The target is the pleckstrin homology domain-containing family S member 1-like isoform X1 from the loach Misgurnus anguillicaudatus, possibly only one domain of it. The binder is a nanobody of 117 residues. Both the complexes and the changes in binding described here come from a computational model that scores predicted interfaces, and nothing was measured in a laboratory.

Target sequence: MCSKNAAANVEEMHTGFLYKSPPAVLRKNRISWKRRLFVLVKTSDSNFELRYYRNNKKKTLIKSIDVSSITELDCPKNDPFIEWICKAFKCTPSSVLFMKAENPKNKVQREYFFIGETSLEADGWFNALLQVRKTQQKT

Starting nanobody sequence: QVQLVESGGGLVQSGDSLRLSCTASGRIFRLDIRGWYRQAPGKRRELVADIYGEGDTYYADSVKGRFTISRDNTKDTVYLQMNSLKPEDTAVYYCNAEDEEDDLDYWGKGTQVTVSS

Predicted structure:
């Protein structure tokens, strides 16, 4: 029997829960940080999307970020804001990722901080995003 | 500007029910995630329930089976039906909405729920 949802046939490259920062104006408002299920998908030979969902019980898509819109990816360690994150979430700096993505409508950069449950999970996400971003930049 | 107005709070006895309402008004745009949070004295504000997508729901463990979130899109209103209330449910309840386009949160001013033993 064919898949009931054609979108379910996309290749999932990486999946896991991350806390996601709000826009900068709300950045030190802990309650505005949201835990989301992130899924990195390959949608074609040269296109990748970072999608996120409320949770994994029902995969209703909240947002999709085209990997080609990512302008910066980093594992920040000396940013003073990392100290705030680590106090607020009781995590280590190595659990934190930084990503900038450009909004295609208005060209405004959106800064994301992501917090993995462990540094190993954060490293896994960093490497997965780095790898697909390099692949997409070749095309 | 989006405005969220809560109603339905009050003082009730343990075991009673209450229904909270949250109506969105002002600039009209799609608010994809609507939720209820609560804050008891001396505690952090915590997520109680939210509703998103095509009616997907989430509940905190402490309220599962007792609380039900629902949405009426024709009125831009979200409800929290609270059954079998306990003194531990005493808090200010805040409605929240997330704007999909800009990722900003919108918050109501809160409505007090007090459950006496």
């Amino acid at each position: 029997m064919c898949s009931k949802n054609a979108a379910a046939n996309v290749e999932e490259m990486h999946t896991g829960f991350l806390y996601k920062s709000p826009p900068a104006v709300l950045r030190k408002n802990r309650i505005s940080w949201k835990r989301r299920l992130f899924v990195l998908v390959k949608t074609s030979d040269s296109n990748f999307e970072l999608r996120y969902y409320r949770n994994n019980k029902k995969k209703t898509l909240i947002k999709s970020i085209d990997v080609s819109s990512i302008t910066e990816l980093d594992c920040p360690k000396n940013d003073p804001f990392i100290e705030w994150i680590c106090k607020a979430f009781k995590c280590t700096p190595s659990s934190v990722l930084f990503m900038k993505a450009e909004n295609p409508k208005n060209k405004v950069q959106r800064e994301y901080f992501f917090i993995g449950e462990t540094s190993l999970e954060a490293d896994g996400w960093f490497n997965a995003l780095l790898q697909v971003r390099k692949t997409q930049q070749k095309t | 500007q989006v405005q969220l107005v809560e109603s339905g709070g009050g003082l009730v006895q343990s075991g009673d029910s209450l229904r909270l309402s949250c109506t969105a008004s002002g600039r009209i745009f799609r608010l994809d995630i609507r939720g209820w949070y609560r804050q008891a004295p001396g505690k952090r504000r915590e997520l109680v329930a939210d509703i998103y997508g095509e009616g997907d729901t989430y509940y905190a463990d402490s309220v599962k089976g007792r609380f039900t979130i629902s949405r009426d899109n024709t009125k831009d209103t979200v409800y929290l039906q609270m059954n079998s209330l306990k003194p531990e449910d005493t808090a200010v309840y805040y409605c929240n909405a997330e704007d999909e386009e800009d990722d900003l949160d919108y918050w109501g001013k809160g409505t007090q729920v007090t459950v006496s033993s």

In the modelled complex, the nanobody sat on a target surface rich in lysine and arginine, with a few apolar residues among them. Its CDR3 carried most of the acidic contacts: E98 formed salt bridges with the target's K34 and R36, E101 with K105, D103 with K63 and R110, and D105 with K34. L104 packed against P23 and L26. In CDR2, D50 formed a salt bridge with R54, Y52 packed on R54 and T60, D56 packed on K58 and hydrogen-bonded to T60, and Y58 packed on R54. I33 in CDR1 rested on I62. From the framework, Y37 and W107 both packed on I31, Y37 also hydrogen-bonded to K34, and R44 lay close to R30, a residue of like charge.

Each step below was compared with the parent sequence, meaning the best design up to that point.

## Step 1: D102->Y

The first substitution was D102->Y in CDR3. In the parent sequence, D102 made only slight contact with the target's P23, unlike its acidic neighbors E101 and D103. The change replaced a small, charged side chain with a large aromatic one.

Predicted binding was reduced, and the starting design remained the parent sequence. The model did not place the new tyrosine with confidence, so its contacts cannot be described. The loss of a negative charge beside a basic surface may have contributed.

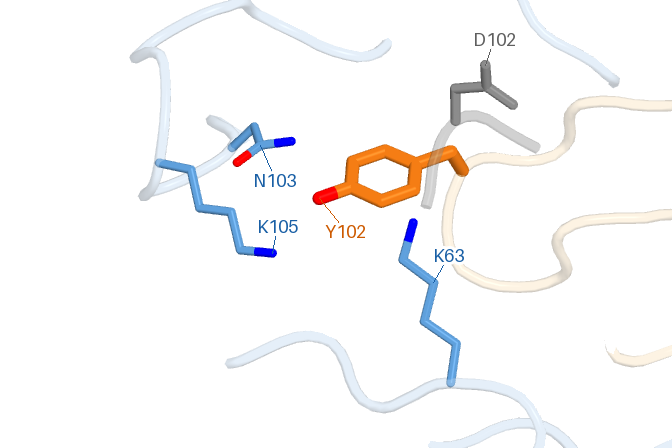
Close-up of D102->Y laid onto the earlier design's pose, with the old side chain in gray, the new one in orange, and target residues K63, N103 and K105 in blue. Here and below, any dashes link polar atoms that lie close in one sampled model; the description keeps to bonds found in a majority of the models.

## Step 2: I33->T

The substitution I33->T shortened a CDR1 side chain and made it more polar. I33 had packed on the target's I62, an apolar contact at the edge of a strand otherwise surrounded by charged residues.

Predicted affinity fell, and I33 was kept. No reliable position was obtained for T33. A likely reason is that threonine, being smaller and more polar, is a poorer partner for I62.

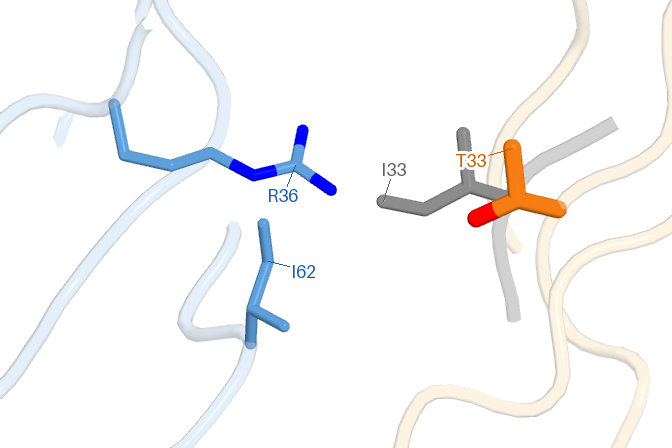
Close-up of I33->T, with target residues R36 and I62.

## Step 3: Y58->E

Here a CDR2 aromatic was exchanged for an acid: Y58->E. Y58 had packed on the target's R54, a loop residue that D50 also engaged through a salt bridge.

The modelled interface improved, and E58 was carried into the parent sequence. E58 still packed on R54, and it added a hydrogen bond to N55 and a salt bridge with K57. The gain probably reflects a negative charge placed among basic residues without giving up the older contact.

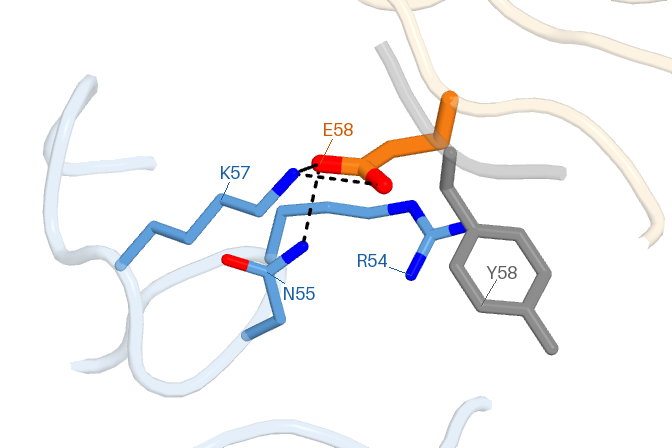
Close-up of Y58->E, with target residues R54, N55 and K57.

## Step 4: D102->Y

The substitution D102->Y was tested again, now in the presence of E58. D102 still made no more than a light contact with P23.

Predicted binding was again reduced, and D102 stayed. This time Y102 was placed, touching P23 and N106 only lightly. Elsewhere, the binder's R45 came to pack on I31, while L104 lost its packing on L26. The larger ring therefore gained little of its own, and the lost L104 contact may account for part of the decline.

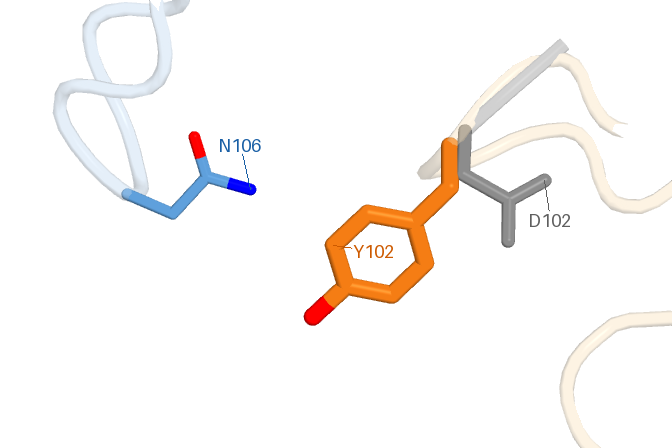
Close-up of D102->Y in the sequence carrying E58, with target residue N106.

## Step 5: Y52->W, D56->R and E100->D

Three substitutions were made together. In CDR2, Y52->W enlarged an aromatic that packed on R54 and T60, and D56->R reversed the charge of a residue that packed on K59 and hydrogen-bonded to T60. In CDR3, E100->D shortened an acid that packed on I62.

The combination was predicted to destabilize the complex strongly, and none of it was retained. No confident arrangement was available for any of the three new side chains. Placing an arginine near the target's lysines would be expected to cause repulsion, but the three effects cannot be separated.

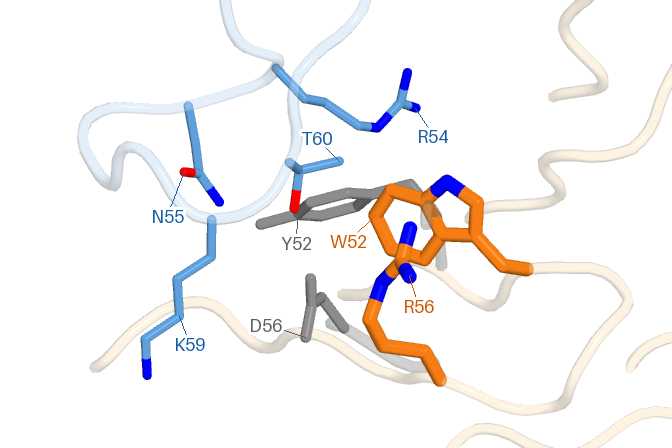
Close-up of Y52->W and D56->R, with target residues R54, N55, K59 and T60.

## Step 6: D56->N

D56->N tested position 56 alone. Asparagine is nearly the same size as aspartate and can still hydrogen-bond, but it has no charge. The aspartate had packed on K59 and hydrogen-bonded to T60.

Predicted affinity fell sharply, and D56 was kept. N56 was not confidently placed, so the fate of the T60 hydrogen bond is unknown. Because size hardly changed, the negative charge itself was probably important in this lysine-rich area.

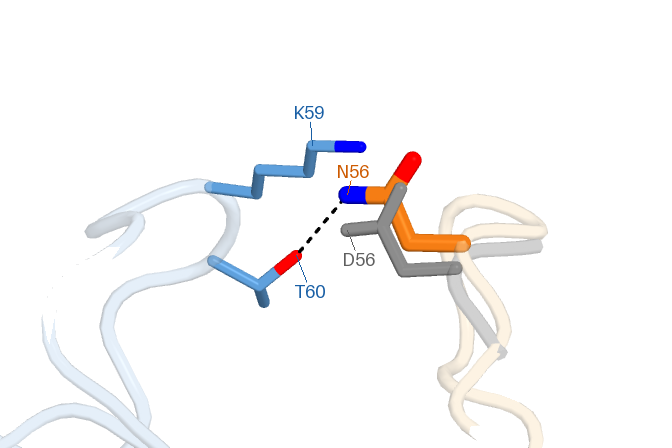
Close-up of D56->N, with target residues K59 and T60.

## Step 7: G53->R

G53->R put a long, positively charged side chain at a CDR2 position that had none. G53 had come only lightly into contact with T60.

The modelled interface deteriorated, and the glycine remained. Where R53 would settle could not be determined with confidence. Added bulk and a positive charge facing a basic surface are both plausible causes.

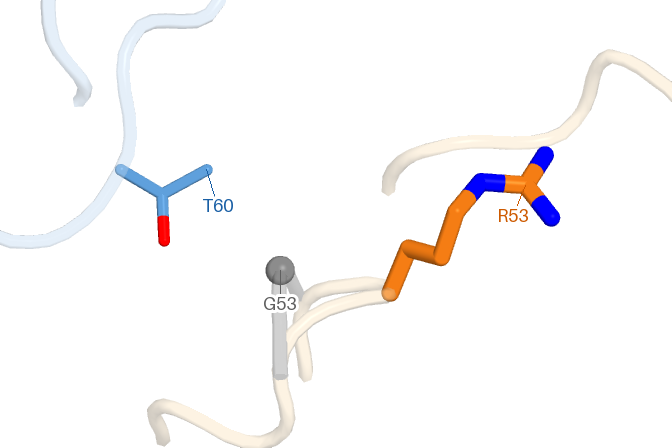
Close-up of G53->R laid onto the earlier design's pose, with target residue T60.

## Step 8: E58->D, E100->F and D105->L

This step again joined three substitutions. E58->D shortened the acid that packed on R54, hydrogen-bonded to N55 and formed a salt bridge with K57. E100->F replaced an acid packed on I62 with an aromatic. D105->L removed the charge from a residue that packed on S32, hydrogen-bonded to it and formed a salt bridge with K34.

Predicted binding was greatly reduced, and the parent sequence did not change. The new side chains had no dependable positions. Two of the three substitutions removed a negative charge, which is consistent with the loss, although no single one can be held responsible.

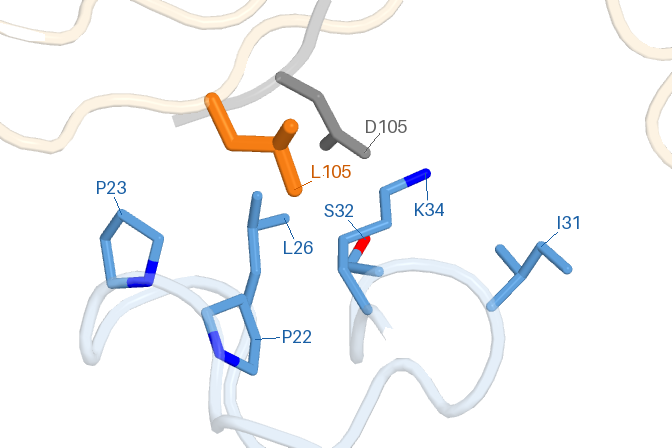
Close-up of D105->L, with target residues P22, P23, L26, I31, S32 and K34.

## Step 9: D50->Y

D50->Y exchanged a compact CDR2 acid for a bulky, uncharged aromatic. D50 had formed a salt bridge with R54.

The substitution was predicted to destabilize the complex by a large margin, so D50 stayed. Y50 could not be placed confidently. The simplest explanation is that tyrosine cannot replace the salt bridge with R54, and its size may also have been a problem.

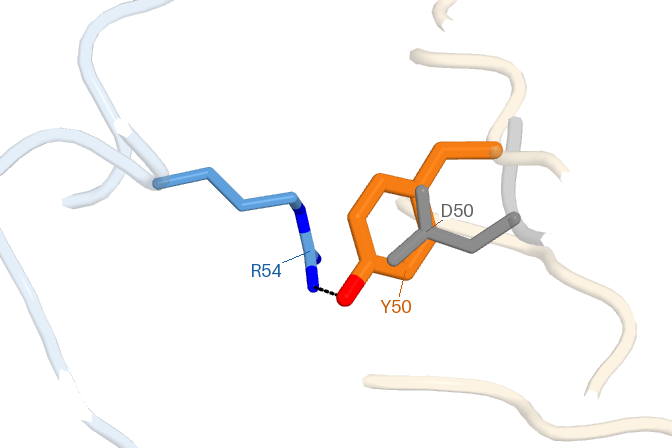
Close-up of D50->Y, with target residue R54.

## Step 10: Y52->F, D99->N and D102->Y

Three substitutions were combined once more. Y52->F removed the hydroxyl from the CDR2 aromatic that packed on R54 and T60. D99->N neutralized a CDR3 residue with no steady target contact. D102->Y returned to the residue that had only grazed P23.

Predicted binding was improved, and all three substitutions entered the parent sequence. F52 kept its packing on R54 and T60 and also reached I62. N99 and Y102 made no steady contact. Elsewhere, D56 gained a salt bridge and a backbone hydrogen bond to R54, and E100 gained a salt bridge with K20. In exchange, E98 lost its packing on K34, and the salt bridges from E101 to K105 and from D103 to K20 disappeared. The less polar ring at position 52 may suit I62, but the improvement belongs to the set and cannot be assigned to one member.

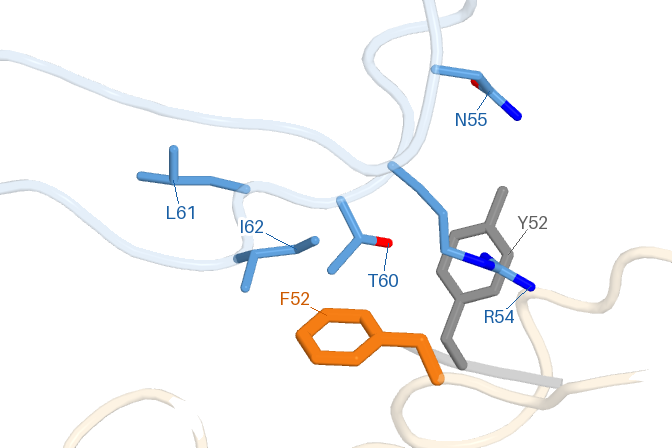
Close-up of Y52->F, with target residues R54, N55, T60, L61 and I62.

## Step 11: I33->G

I33->G removed the whole side chain that packed on I62.

Predicted affinity was essentially unchanged, and I33 was retained. As expected, G33 had no steady contact. D56 gained packing on R54, the backbone of Y102 gained a hydrogen bond to N106, and R44 was no longer close to the like-charged R30. These shifts may have offset the lost packing, which suggests that the I33 contact with I62 was not indispensable in this sequence.

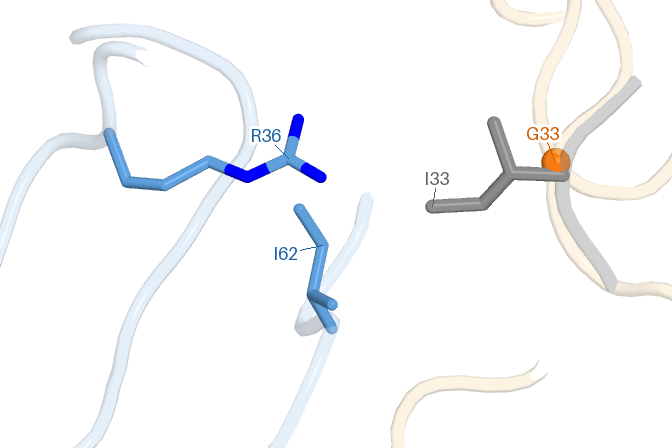
Close-up of I33->G, with target residues R36 and I62.

## Step 12: D50->I, E100->T and D105->E

Three acidic positions were changed together. D50->I removed the partner of R54. E100->T replaced a residue that formed salt bridges with K20 and R36, packed on the target's Y52 and I62, and hydrogen-bonded to that Y52; its backbone also hydrogen-bonded to K63. D105->E kept the charge but lengthened a side chain that packed on P23 and L26 and formed a salt bridge with K34.

The modelled interface deteriorated severely, and none of the changes was adopted. No new contact could be assigned with confidence. Losing the acids at 50 and 100 probably weakened the pairing with basic target residues, but the share of each substitution is unknown.

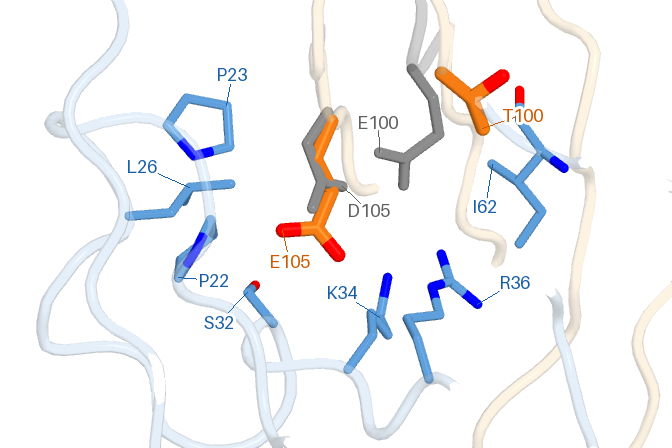
Close-up of E100->T and D105->E laid onto the earlier design's pose, with target residues P22, P23, L26, S32, K34, R36 and I62.

## Step 13: D103->M

D103->M replaced a CDR3 acid with a longer, uncharged side chain. D103 had packed on P23 and R110 and formed a salt bridge with R110.

Predicted binding dropped sharply, and D103 was kept. M103 was placed well enough to show that it still packed on both P23 and R110, but the salt bridge was gone. New backbone hydrogen bonds from E100 and E101 to R110 did not make up for it. Since packing survived, the missing charge is the most likely reason.

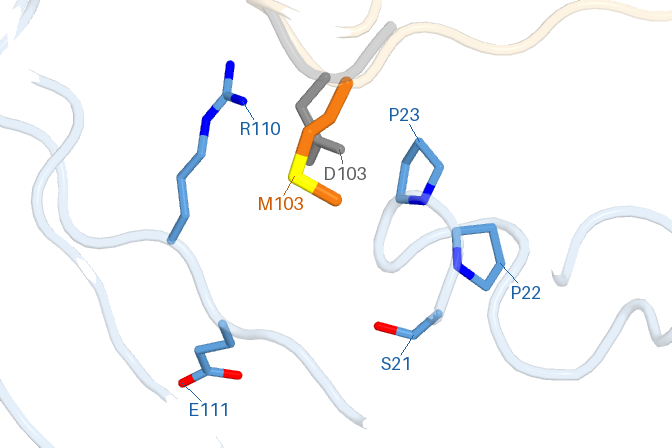
Close-up of D103->M, with target residues S21, P22, P23, R110 and E111.

## Step 14: I33->E

Position 33 was changed again, this time to an acid: I33->E. The isoleucine had packed on I62, with the basic R36 and R54 also nearby.

The substitution was predicted to stabilize the complex, and E33 joined the parent sequence. It gave up the packing on I62 and formed salt bridges with R36 and R54. D56 also packed on R54, and the backbone of Y102 hydrogen-bonded to N106, while D105 lost its salt bridge with K34. The likely benefit is a negative charge between two arginines.

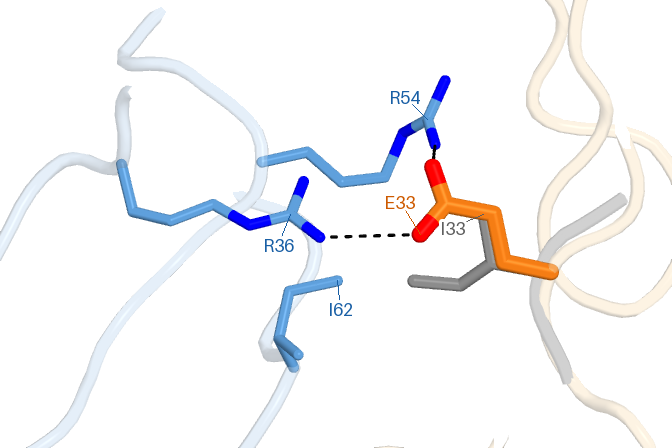
Close-up of I33->E, with target residues R36, R54 and I62.

## Step 15: E33->M

E33->M returned position 33 to an uncharged, apolar side chain, in place of the glutamate that bridged R36 and R54.

Predicted affinity fell by a large margin, and E33 stayed. M33 made no steady contact with the target. F52 lost its packing on I62 and D56 its packing on R54, while R45 gained packing on I31. Loss of the paired charges is the probable main cause.

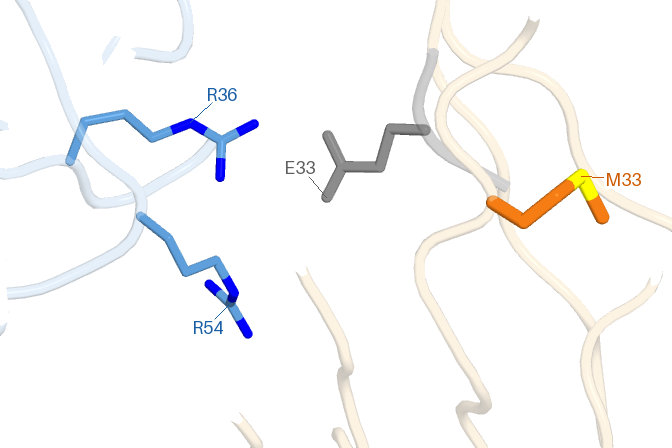
Close-up of E33->M, with target residues R36 and R54.

## Step 16: E101->K, D103->S and L104->I

Three neighboring CDR3 residues were substituted. E101->K reversed a charge at a position whose backbone hydrogen-bonded to N103. D103->S removed the acid that formed salt bridges with K63 and R110, hydrogen-bonded to N103 and packed on R110. L104->I was a mild change to a residue only lightly in contact with P23.

The set was predicted to destabilize the complex greatly, and the parent sequence was kept. None of the new side chains was confidently placed. Fewer negative charges near K63 and R110 could explain the decline, though the substitutions were not tested separately here.

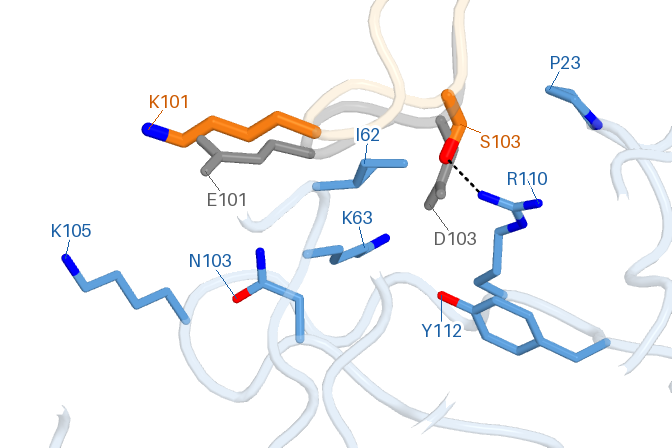
Close-up of D103->S and E101->K, with target residues P23, I62, K63, N103, K105, R110 and Y112.

## Step 17: R30->I, L31->I and G55->S

R30->I and L31->I altered CDR1, and G55->S added a small polar side chain in CDR2. None of the three original residues had a steady contact with the target.

Predicted binding was unchanged overall, and the parent sequence was retained. I30 and I31 remained without steady contacts, and S55 met K58 only lightly. E58 gained packing on R54, and R44 no longer lay close to R30. Positions this far from the main contacts would be expected to matter little.

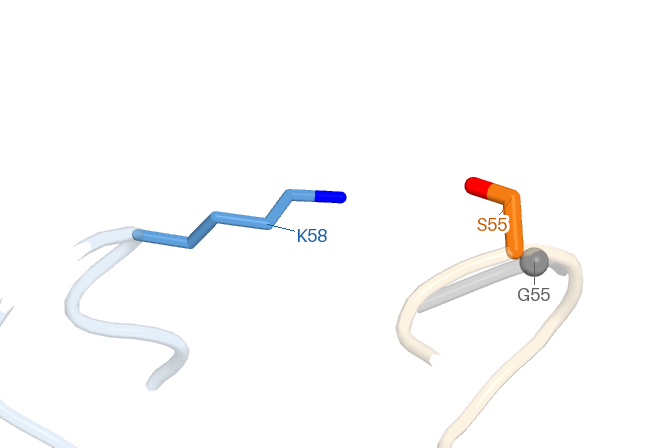
Close-up of G55->S, with target residue K58.

## The final design

The best design was the one reached at step 14. It carried I33->E, Y52->F, Y58->E, D99->N and D102->Y, and its predicted binding was far better than that of the starting nanobody.

Final nanobody sequence: QVQLVESGGGLVQSGDSLRLSCTASGRIFRLDERGWYRQAPGKRRELVADIFGEGDTEYADSVKGRFTISRDNTKDTVYLQMNSLKPEDTAVYYCNAENEEYDLDYWGKGTQVTVSS

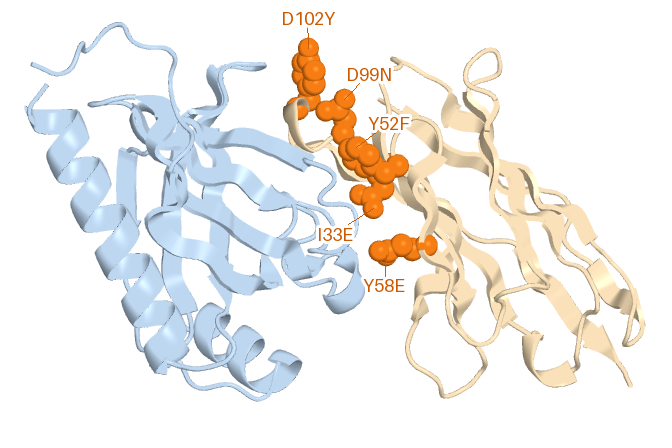
The whole final complex, with the target in pale blue, the binder in pale orange, and the side chains that differ from the start as orange spheres.

## What this target wants from a binder

The predictions favor an acidic binder surface facing the target's lysines and arginines. The clearest evidence comes from single substitutions. Position 33 favored glutamate, which paired with R36 and R54; isoleucine, and above all methionine, fared worse there. D50 faced R54, D56 met R54 and T60, and D103 met K63 and R110, and each lost heavily when its charge was removed. Glutamate was also favored over tyrosine at position 58.

E100 deserves caution too. It contacted K20, R36, K63, Y52 and I62 of the target, and every set that changed it did much worse, but it was never tested alone. The same doubt applies to D105, where even glutamate appeared in a failed set, and to E101.

Apolar contacts play a supporting part. An aromatic at position 52 can lie over R54, T60 and I62, and phenylalanine was present in an improved set, while Y37 and W107 pack on I31. Tyrosine at 102 was unfavorable alone in two earlier backgrounds yet present in that same improved set, so its value seems to depend on its surroundings.

What the predictions advise against is adding positive charge toward this surface, as with arginine at 53, or trading a paired acid for a neutral residue, even one that preserves size or packing.